The target was a putative quinol monooxygenase from an unclassified Microbacterium, and the sequence used may represent one domain of it. Its site was a largely hydrophobic patch of strands and adjoining loops.

Target sequence: MVPIAKVVRLRVEVDNAHALDRVLHRAREAFHAEAGTLHWDVYDSDGPGERTVVELFADPDAVRQHDDSPAVATLLADLEALGVDVVAVDQFSQTSAQAKEPLINKEH

Starting 73-residue minibinder: MSRAERLRQFQEQVELLGTVLDLIAPGANPRVFQALKQILENAKEEVEEEVGDPELIERIDELIERIDRLMAQ

Folding the sequences together gives this model.
Amino acid sequence: MVPIAKVVRLRVEVDNAHALDRVLHRAREAFHAEAGTLHWDVYDSDGPGERTVVELFADPDAVRQHDDSPAVATLLADLEALGVDVVAVDQFSQTSAQAKEPLINKEH
Amino acid sequence: MSRAERLRQFQEQVELLGTVLDLIAPGANPRVFQALKQILENAKEEVEEEVGDPELIERIDELIERIDRLMAQ
């Protein structure tokens, strides 16, 4: 299978940065239990309200199971409540060549 | 997408993967290194097929070699 990396960049008002760190720490604890999640951790970025999350998954099925989990739903709700902006999401395993061809159009 | 746009996209992806390696190498286990290496090997194959840029291929090889050295320690 093809491993997948995601780099997520987050920004929040500085007064909420510590609350964001607590939210991300709880999420990290939950994601450590996911067998297909090989790495999930938080890093400081250039700004005091900025964080970088690096995620590594064993394969696309691991990504789907992660995305469908209650822990992700809780994380997203907590981010919204804190006013966190998702500045960027970069994913590595799919190239734009596959993304340019709709999966359902070629045969139907 | 044009070949030039594909090359720029690949260049950005490879540089970000280099940053990812810098961030997670401390404390990483072999499964993490093996997954990153596989991502880079797949990216190398795609670069070879779609753009063939020697400088970018060399950069990918340097990252793969760095992972191999980290795993050998």

Binder helix 1 lay across target V7, H39, Y43, V54, D90 and F92, while helix 2 covered target P3, I4, A5, L38 and L56. All structures and binding outcomes here were computed, not measured. Each variant was made from, and compared with, the working design, meaning the best up to that point. Residues belong to the binder unless labelled as the target's.

The first variant was M1S+Q9R. M1 had no stable contact, and Q9, in helix 1, grazed target S96. The substitutions enhanced predicted affinity, and the variant became the working design. Neither new residue engaged the target steadily, so the contacts did not explain the gain.

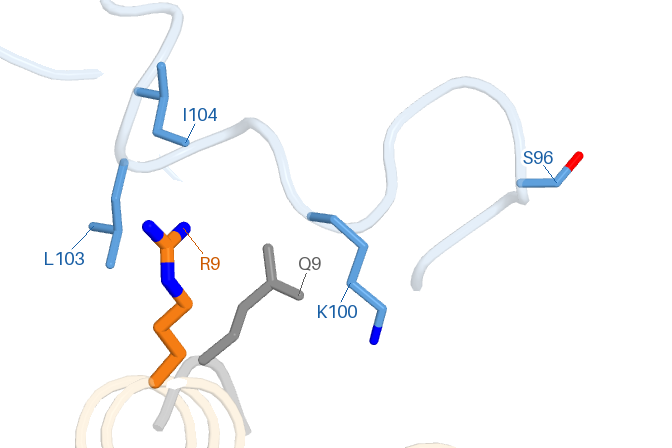
Q9R near target S96, K100, L103 and I104, with the old side chain in gray, the new one in orange and target residues in blue. The close-ups each come from a single predicted structure, whose polar contacts are dashed; the discussion ignores those that don't recur across predictions.

S2T+N42A changed a loop residue with no steady contact and a helix 2 residue that brushed target S93. With both in place, predicted binding fell sharply. T2 remained unengaged and A42 rested against target Q94, leaving no evident cause for so large a drop.

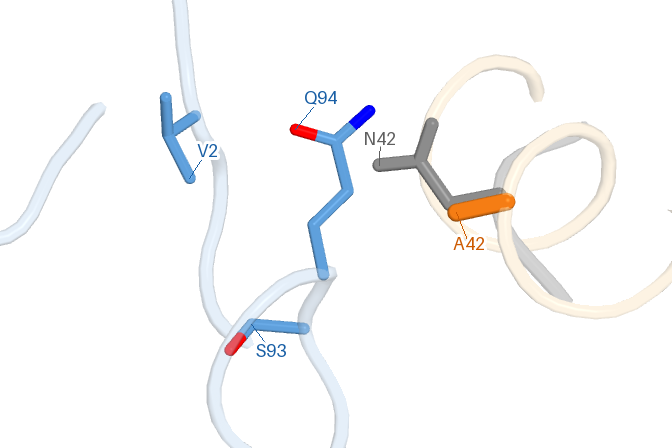
N42A with target V2, S93 and Q94.

L17N+I24K altered helix 1, where L17 lay against target F92 and I24 against target H39 and V54. Predicted binding worsened greatly, and the binder could not be placed reliably. Putting an amide and a charge on a hydrophobic face plausibly disrupted packing, though the effects could not be separated.

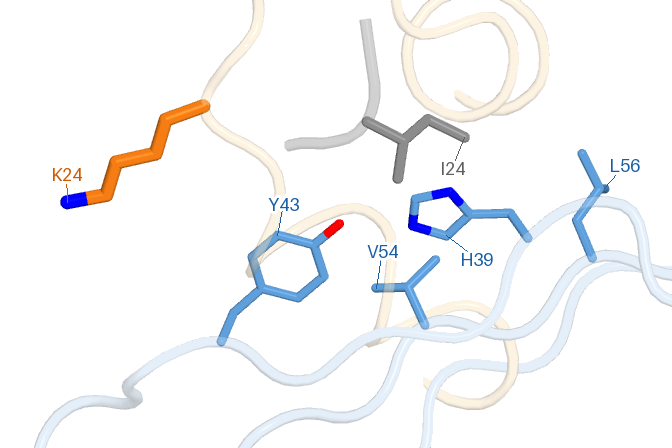
I24K laid onto the earlier design's pose, with target H39, Y43, V54 and L56.

I24N+L36F replaced the isoleucine beside target H39 and V54 and a helix 2 leucine touching target L56. In this binder, the pair strongly reduced computed binding, and no dependable pose emerged. Asparagine, shorter and more polar than isoleucine, may have covered target V54 poorly.

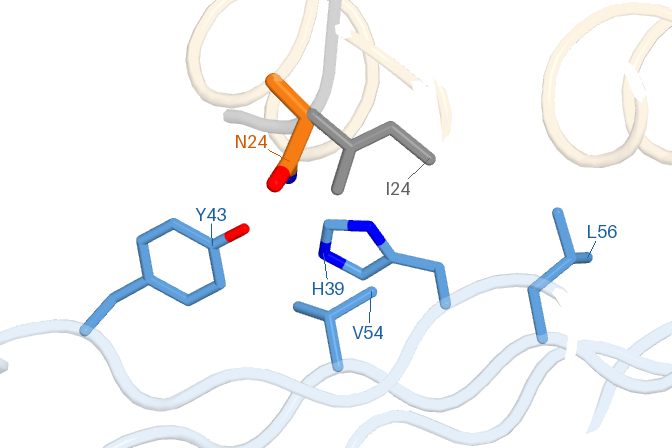
I24N laid onto the earlier design's pose, with target H39, Y43, V54 and L56.

In F10W+I39L, the original F10 had no lasting contact, whereas I39 sat against target P3, I4, A5 and F92. Under these changes, predicted binding was much worse. The pose shifted, W10 reached target F92 and A97, and L39 kept target P3 and F92 but lost I4 and A5. Either tryptophan's bulk or leucine's different branching could have displaced the binder.

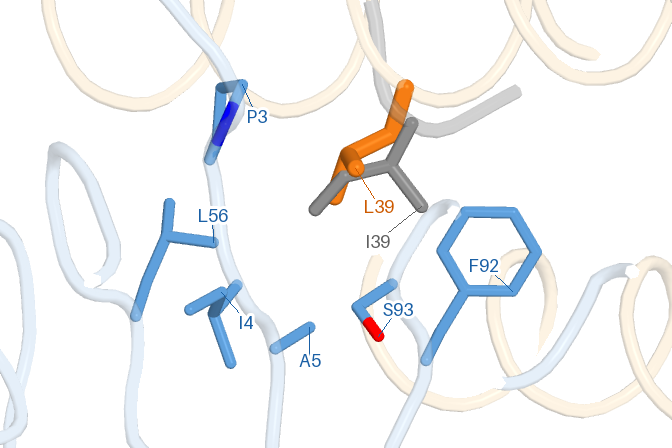
I39L with target P3, I4, A5, L56, F92 and S93.

L17I+E46D made conservative changes to residues touching target F92 and Q94, respectively. The substitutions greatly reduced predicted affinity and left the pose uncertain. Isoleucine may have fitted the aromatic ring less well, and aspartate favors helices less than glutamate does.

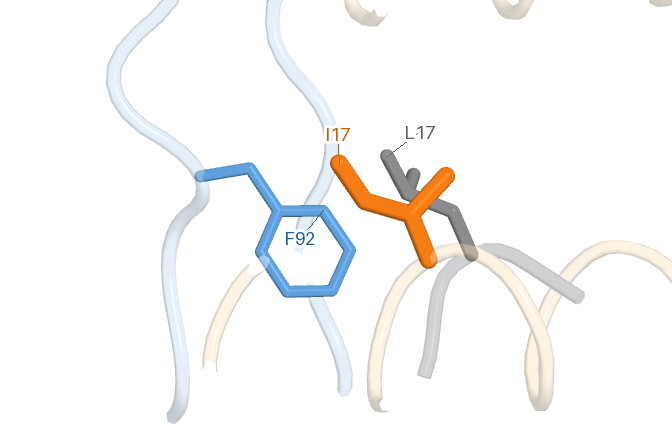
L17I with target F92.

L16Q+V32A involved L16, which contacted target V7, D90 and F92, and V32, which contacted target L38 and L56. With these in place, predicted binding stayed about level, and the variant was not kept. In a shifted pose, Q16 still met target F92 and hydrogen-bonded to target D90, while N29 bonded to the backbone of target L38. These polar contacts may have offset weaker packing, as A32 only skimmed the surface and A35 and L36 left target L56.

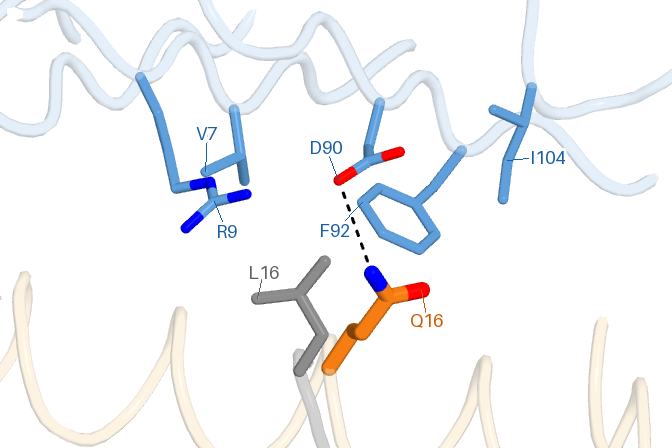
L16Q with target V7, R9, D90, F92 and I104.

I24N+E46I replaced the isoleucine against target H39 and V54 and the glutamate against target Q94. Predicted binding worsened markedly. N24 merely grazed target H39, I46 met target P102, and the binder moved, pulling L16 off target D90 and F92. As every polar replacement of I24 had accompanied a large loss, this residue probably served as a hydrophobic anchor.

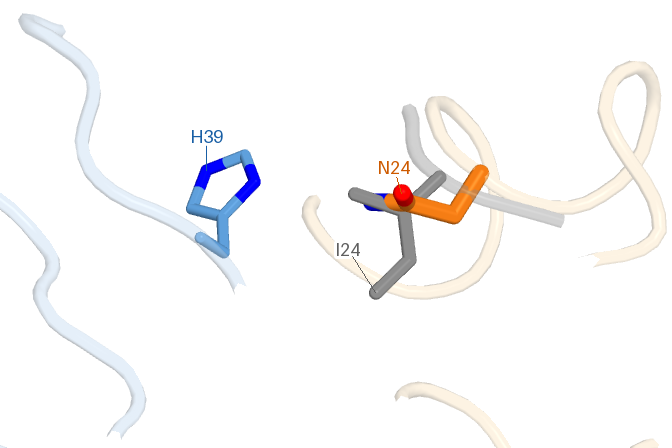
I24N beside target H39, with the old binder laid onto the new pose.

V32D+E46D placed aspartates where valine had touched target L38 and L56 and glutamate had touched target Q94. In this binder, they reduced modelled binding severely. D32 hydrogen-bonded to target H39 and D46 to target T95, but L16 lost target V7, and A35 and L36 lost target L56. Similar losses at L56 had been tolerated with L16Q+V32A, so the cost may instead have come from a charge beside the target's leucines, or from D46.

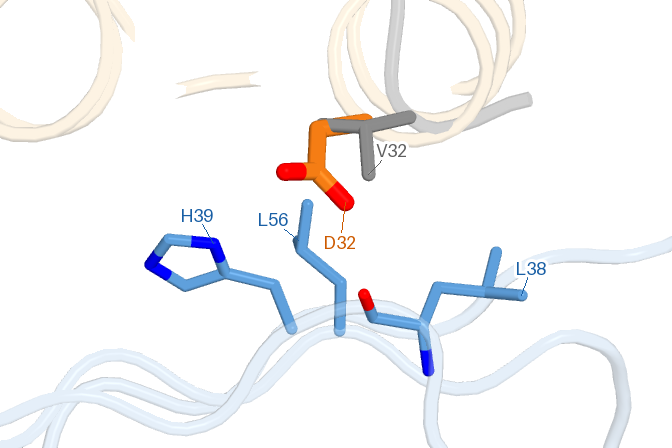
V32D with target L38, H39 and L56.

I39V+E46Q shortened the residue against target P3, I4, A5 and F92 and neutralized the one against target Q94. Under these changes, predicted binding was essentially unaffected, and the working design stood. V39 retained only target P3, and Q46 lightly touched target Q94. Neither isoleucine's full reach nor the charge at 46 appeared essential.

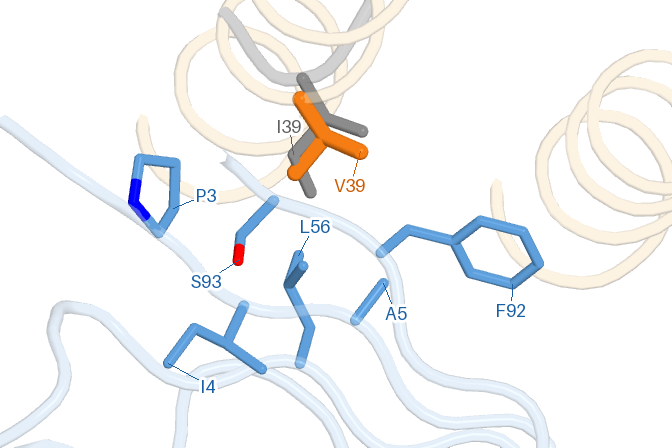
I39V with target P3, I4, A5, L56, F92 and S93.

L23D+A35Y changed L23, which leaned on target Y43, and A35, which nestled against target P3 and L56. The substitutions lowered predicted affinity drastically, with no reliable placement of the binder. Aspartate is a poor partner for an aromatic face, and tyrosine may have been too large for the alanine's space.

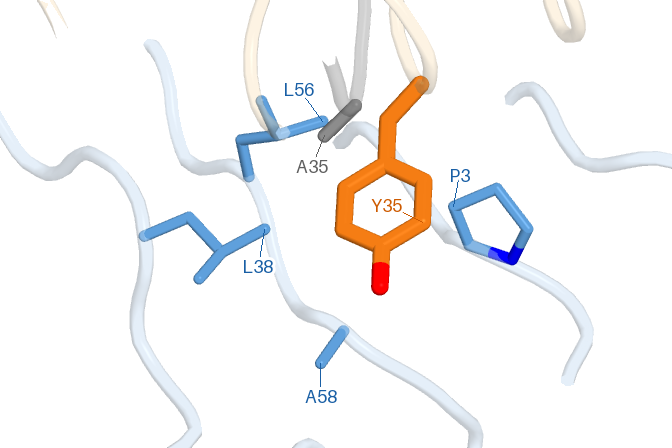
A35Y with target P3, L38, L56 and A58.

L36F+E41Q lay in helix 2, where L36 touched target L56 and E41 had no steady partner. With both in place, predicted binding rose, and this variant became the working design, retaining M1S+Q9R. Neither F36 nor Q41 held a stable target contact, so any benefit may have been indirect, perhaps through packing between the binder's helices. The result also pointed to I24N as the likelier cause of the loss with I24N+L36F.

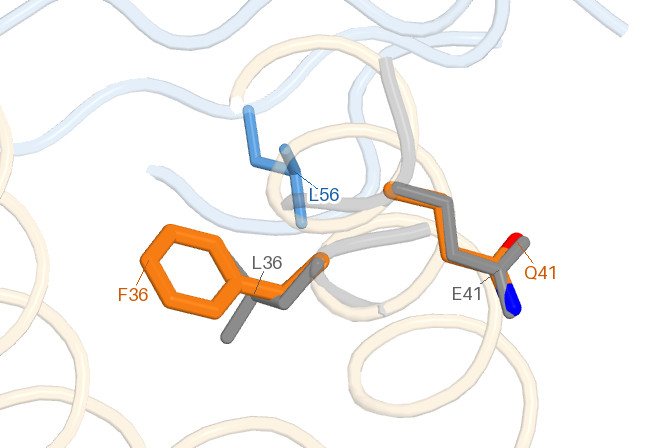
L36F+E41Q with target L56.

In R31E+I39V, the original R31 skimmed target A35, L38 and A58, and I39 contacted target P3, I4 and A5. Predicted binding held roughly steady, and the changes were not adopted. E31 settled against target L38, and V39 kept target P3 and A5. Valine again seemed adequate, perhaps because it shares isoleucine's branching near the backbone.

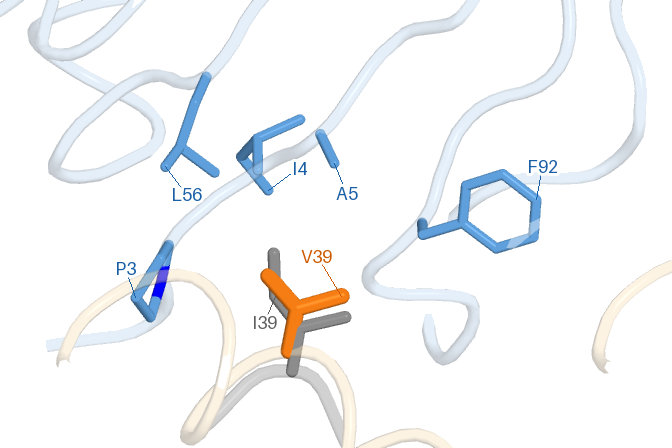
I39V with target P3, I4, A5, L56 and F92.

R6W+A35V enlarged both R6, which had no stable contact in the working design, and the alanine facing target P3 and L56. In this binder, the pair greatly reduced predicted binding and yielded no trustworthy pose. Together with A35Y, this suggested little spare room at position 35, although W6 could have contributed.

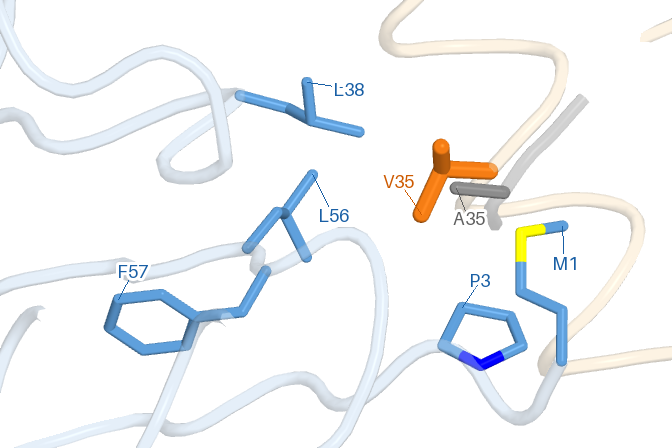
A35V with target M1, P3, L38, L56 and F57.

N29T+E46Q changed a loop residue without a steady partner and a glutamate that now only brushed target Q94. Under these changes, computed binding was about the same, and the working design was retained. Neither new residue engaged the target stably, consistent with both being peripheral.

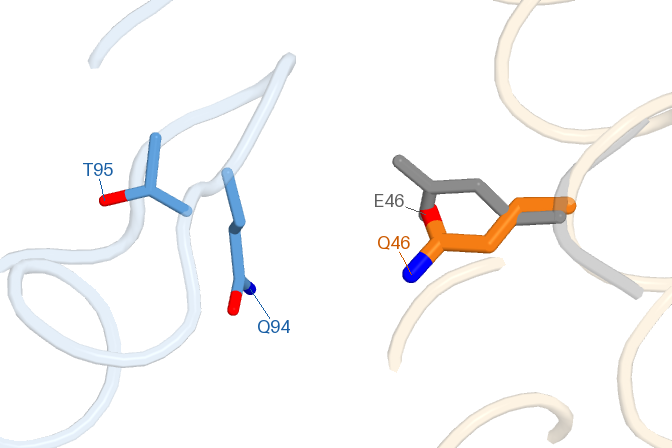
E46Q with target Q94 and T95.

L23A+E46D shortened the leucine on target Y43 and the glutamate grazing target Q94. The substitutions reduced predicted affinity substantially. A23 still met target Y43, and D46 and E49 formed salt bridges with target K100, but the pose shifted and I24 lost target V54. The charge pairs may have drawn the binder out of position, or alanine may have covered the tyrosine too thinly.

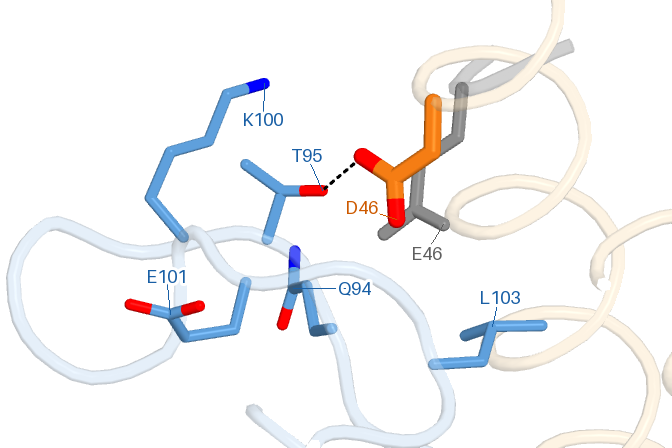
E46D with target Q94, T95, K100, E101 and L103.

L16I+A35G altered the leucine against target V7, D90 and F92 and the alanine against target P3 and L56. With these in place, predicted binding fell, though less steeply than in the earlier losses. I16 no longer reached target V7, G35 made only glancing contact, and neighboring residues rearranged. Removing the alanine's methyl group probably loosened both the fit and the helix, but its share of the loss was not isolated.

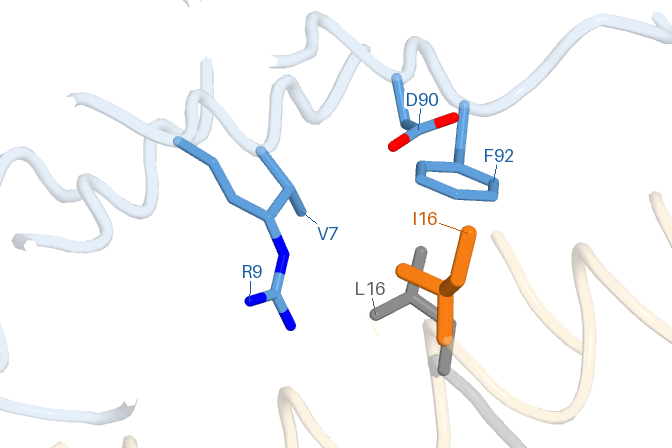
L16I with target V7, R9, D90 and F92.

L17N+Q38N put asparagines in place of residues resting on target F92 and P3, respectively. Predicted binding worsened severely, and the pose was indeterminate. Every variant replacing L17 had behaved this way, suggesting that target F92 favored leucine's shape as well as its hydrophobicity.

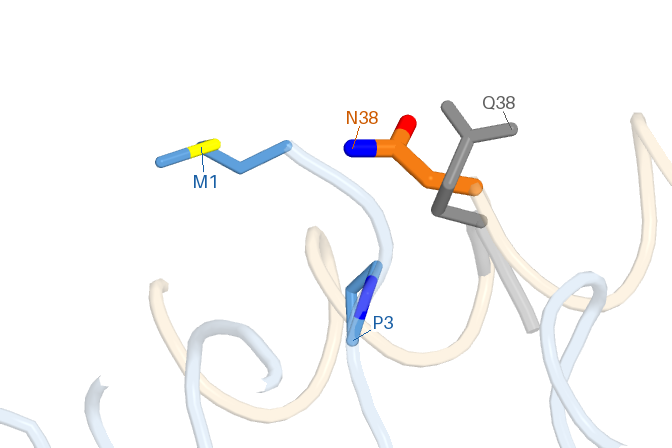
Q38N with target M1 and P3.

L23A+Q38G trimmed the side chains lying on target Y43 and P3. In this binder, the pair strongly reduced predicted binding. A23 stayed against target Y43, whereas G38 left target P3 and only skimmed Q94. The repeated loss with L23A suggested that the tyrosine needed a larger partner, although glycine could also have weakened helix 2.

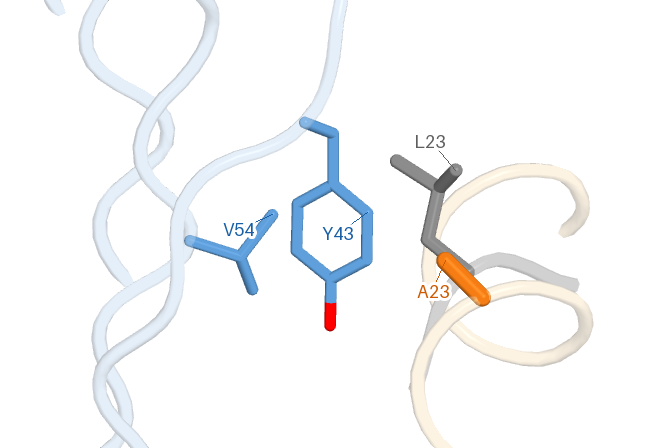
L23A with target Y43 and V54.

The best design overall carried M1S+Q9R+L36F+E41Q. It was predicted to bind better than the starting design, with a confidently modelled interface.

Final sequence: SSRAERLRRFQEQVELLGTVLDLIAPGANPRVFQAFKQILQNAKEEVEEEVGDPELIERIDELIERIDRLMAQ

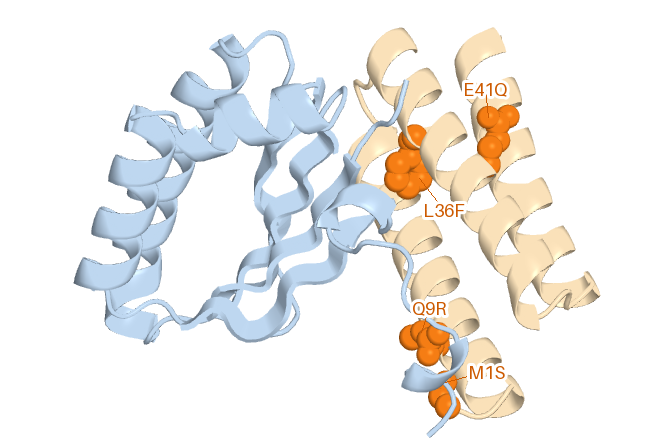
The final complex, with the target in pale blue, the binder in pale orange and side chains differing from the start as orange spheres.

The predictions favored preserving a close, mainly hydrophobic fit, and the gains came from changes that made no steady target contact. On helix 1, they favored leucine at 17 against target F92, leucine at 23 against target Y43, and isoleucine at 24 against target H39 and V54. L16 spanned target V7, D90 and F92, with glutamine a tolerated alternative, while Q13 lay against target F92 and hydrogen-bonded to target Q94. On helix 2, they favored a small nonpolar residue at 32 by target L38 and L56, alanine at 35 and glutamine at 38 by target P3, and isoleucine or valine at 39 over target P3 and A5.

The predictions disfavored polar or charged residues at 17, 23 and 24, isoleucine at 17, alanine at 23, aspartate at 32 or 46, and either enlarging or removing the side chain at 35. New hydrogen bonds and salt bridges brought no predicted gain where hydrophobic packing was lost. Because all changes were made in pairs, these preferences for individual positions remained inferences.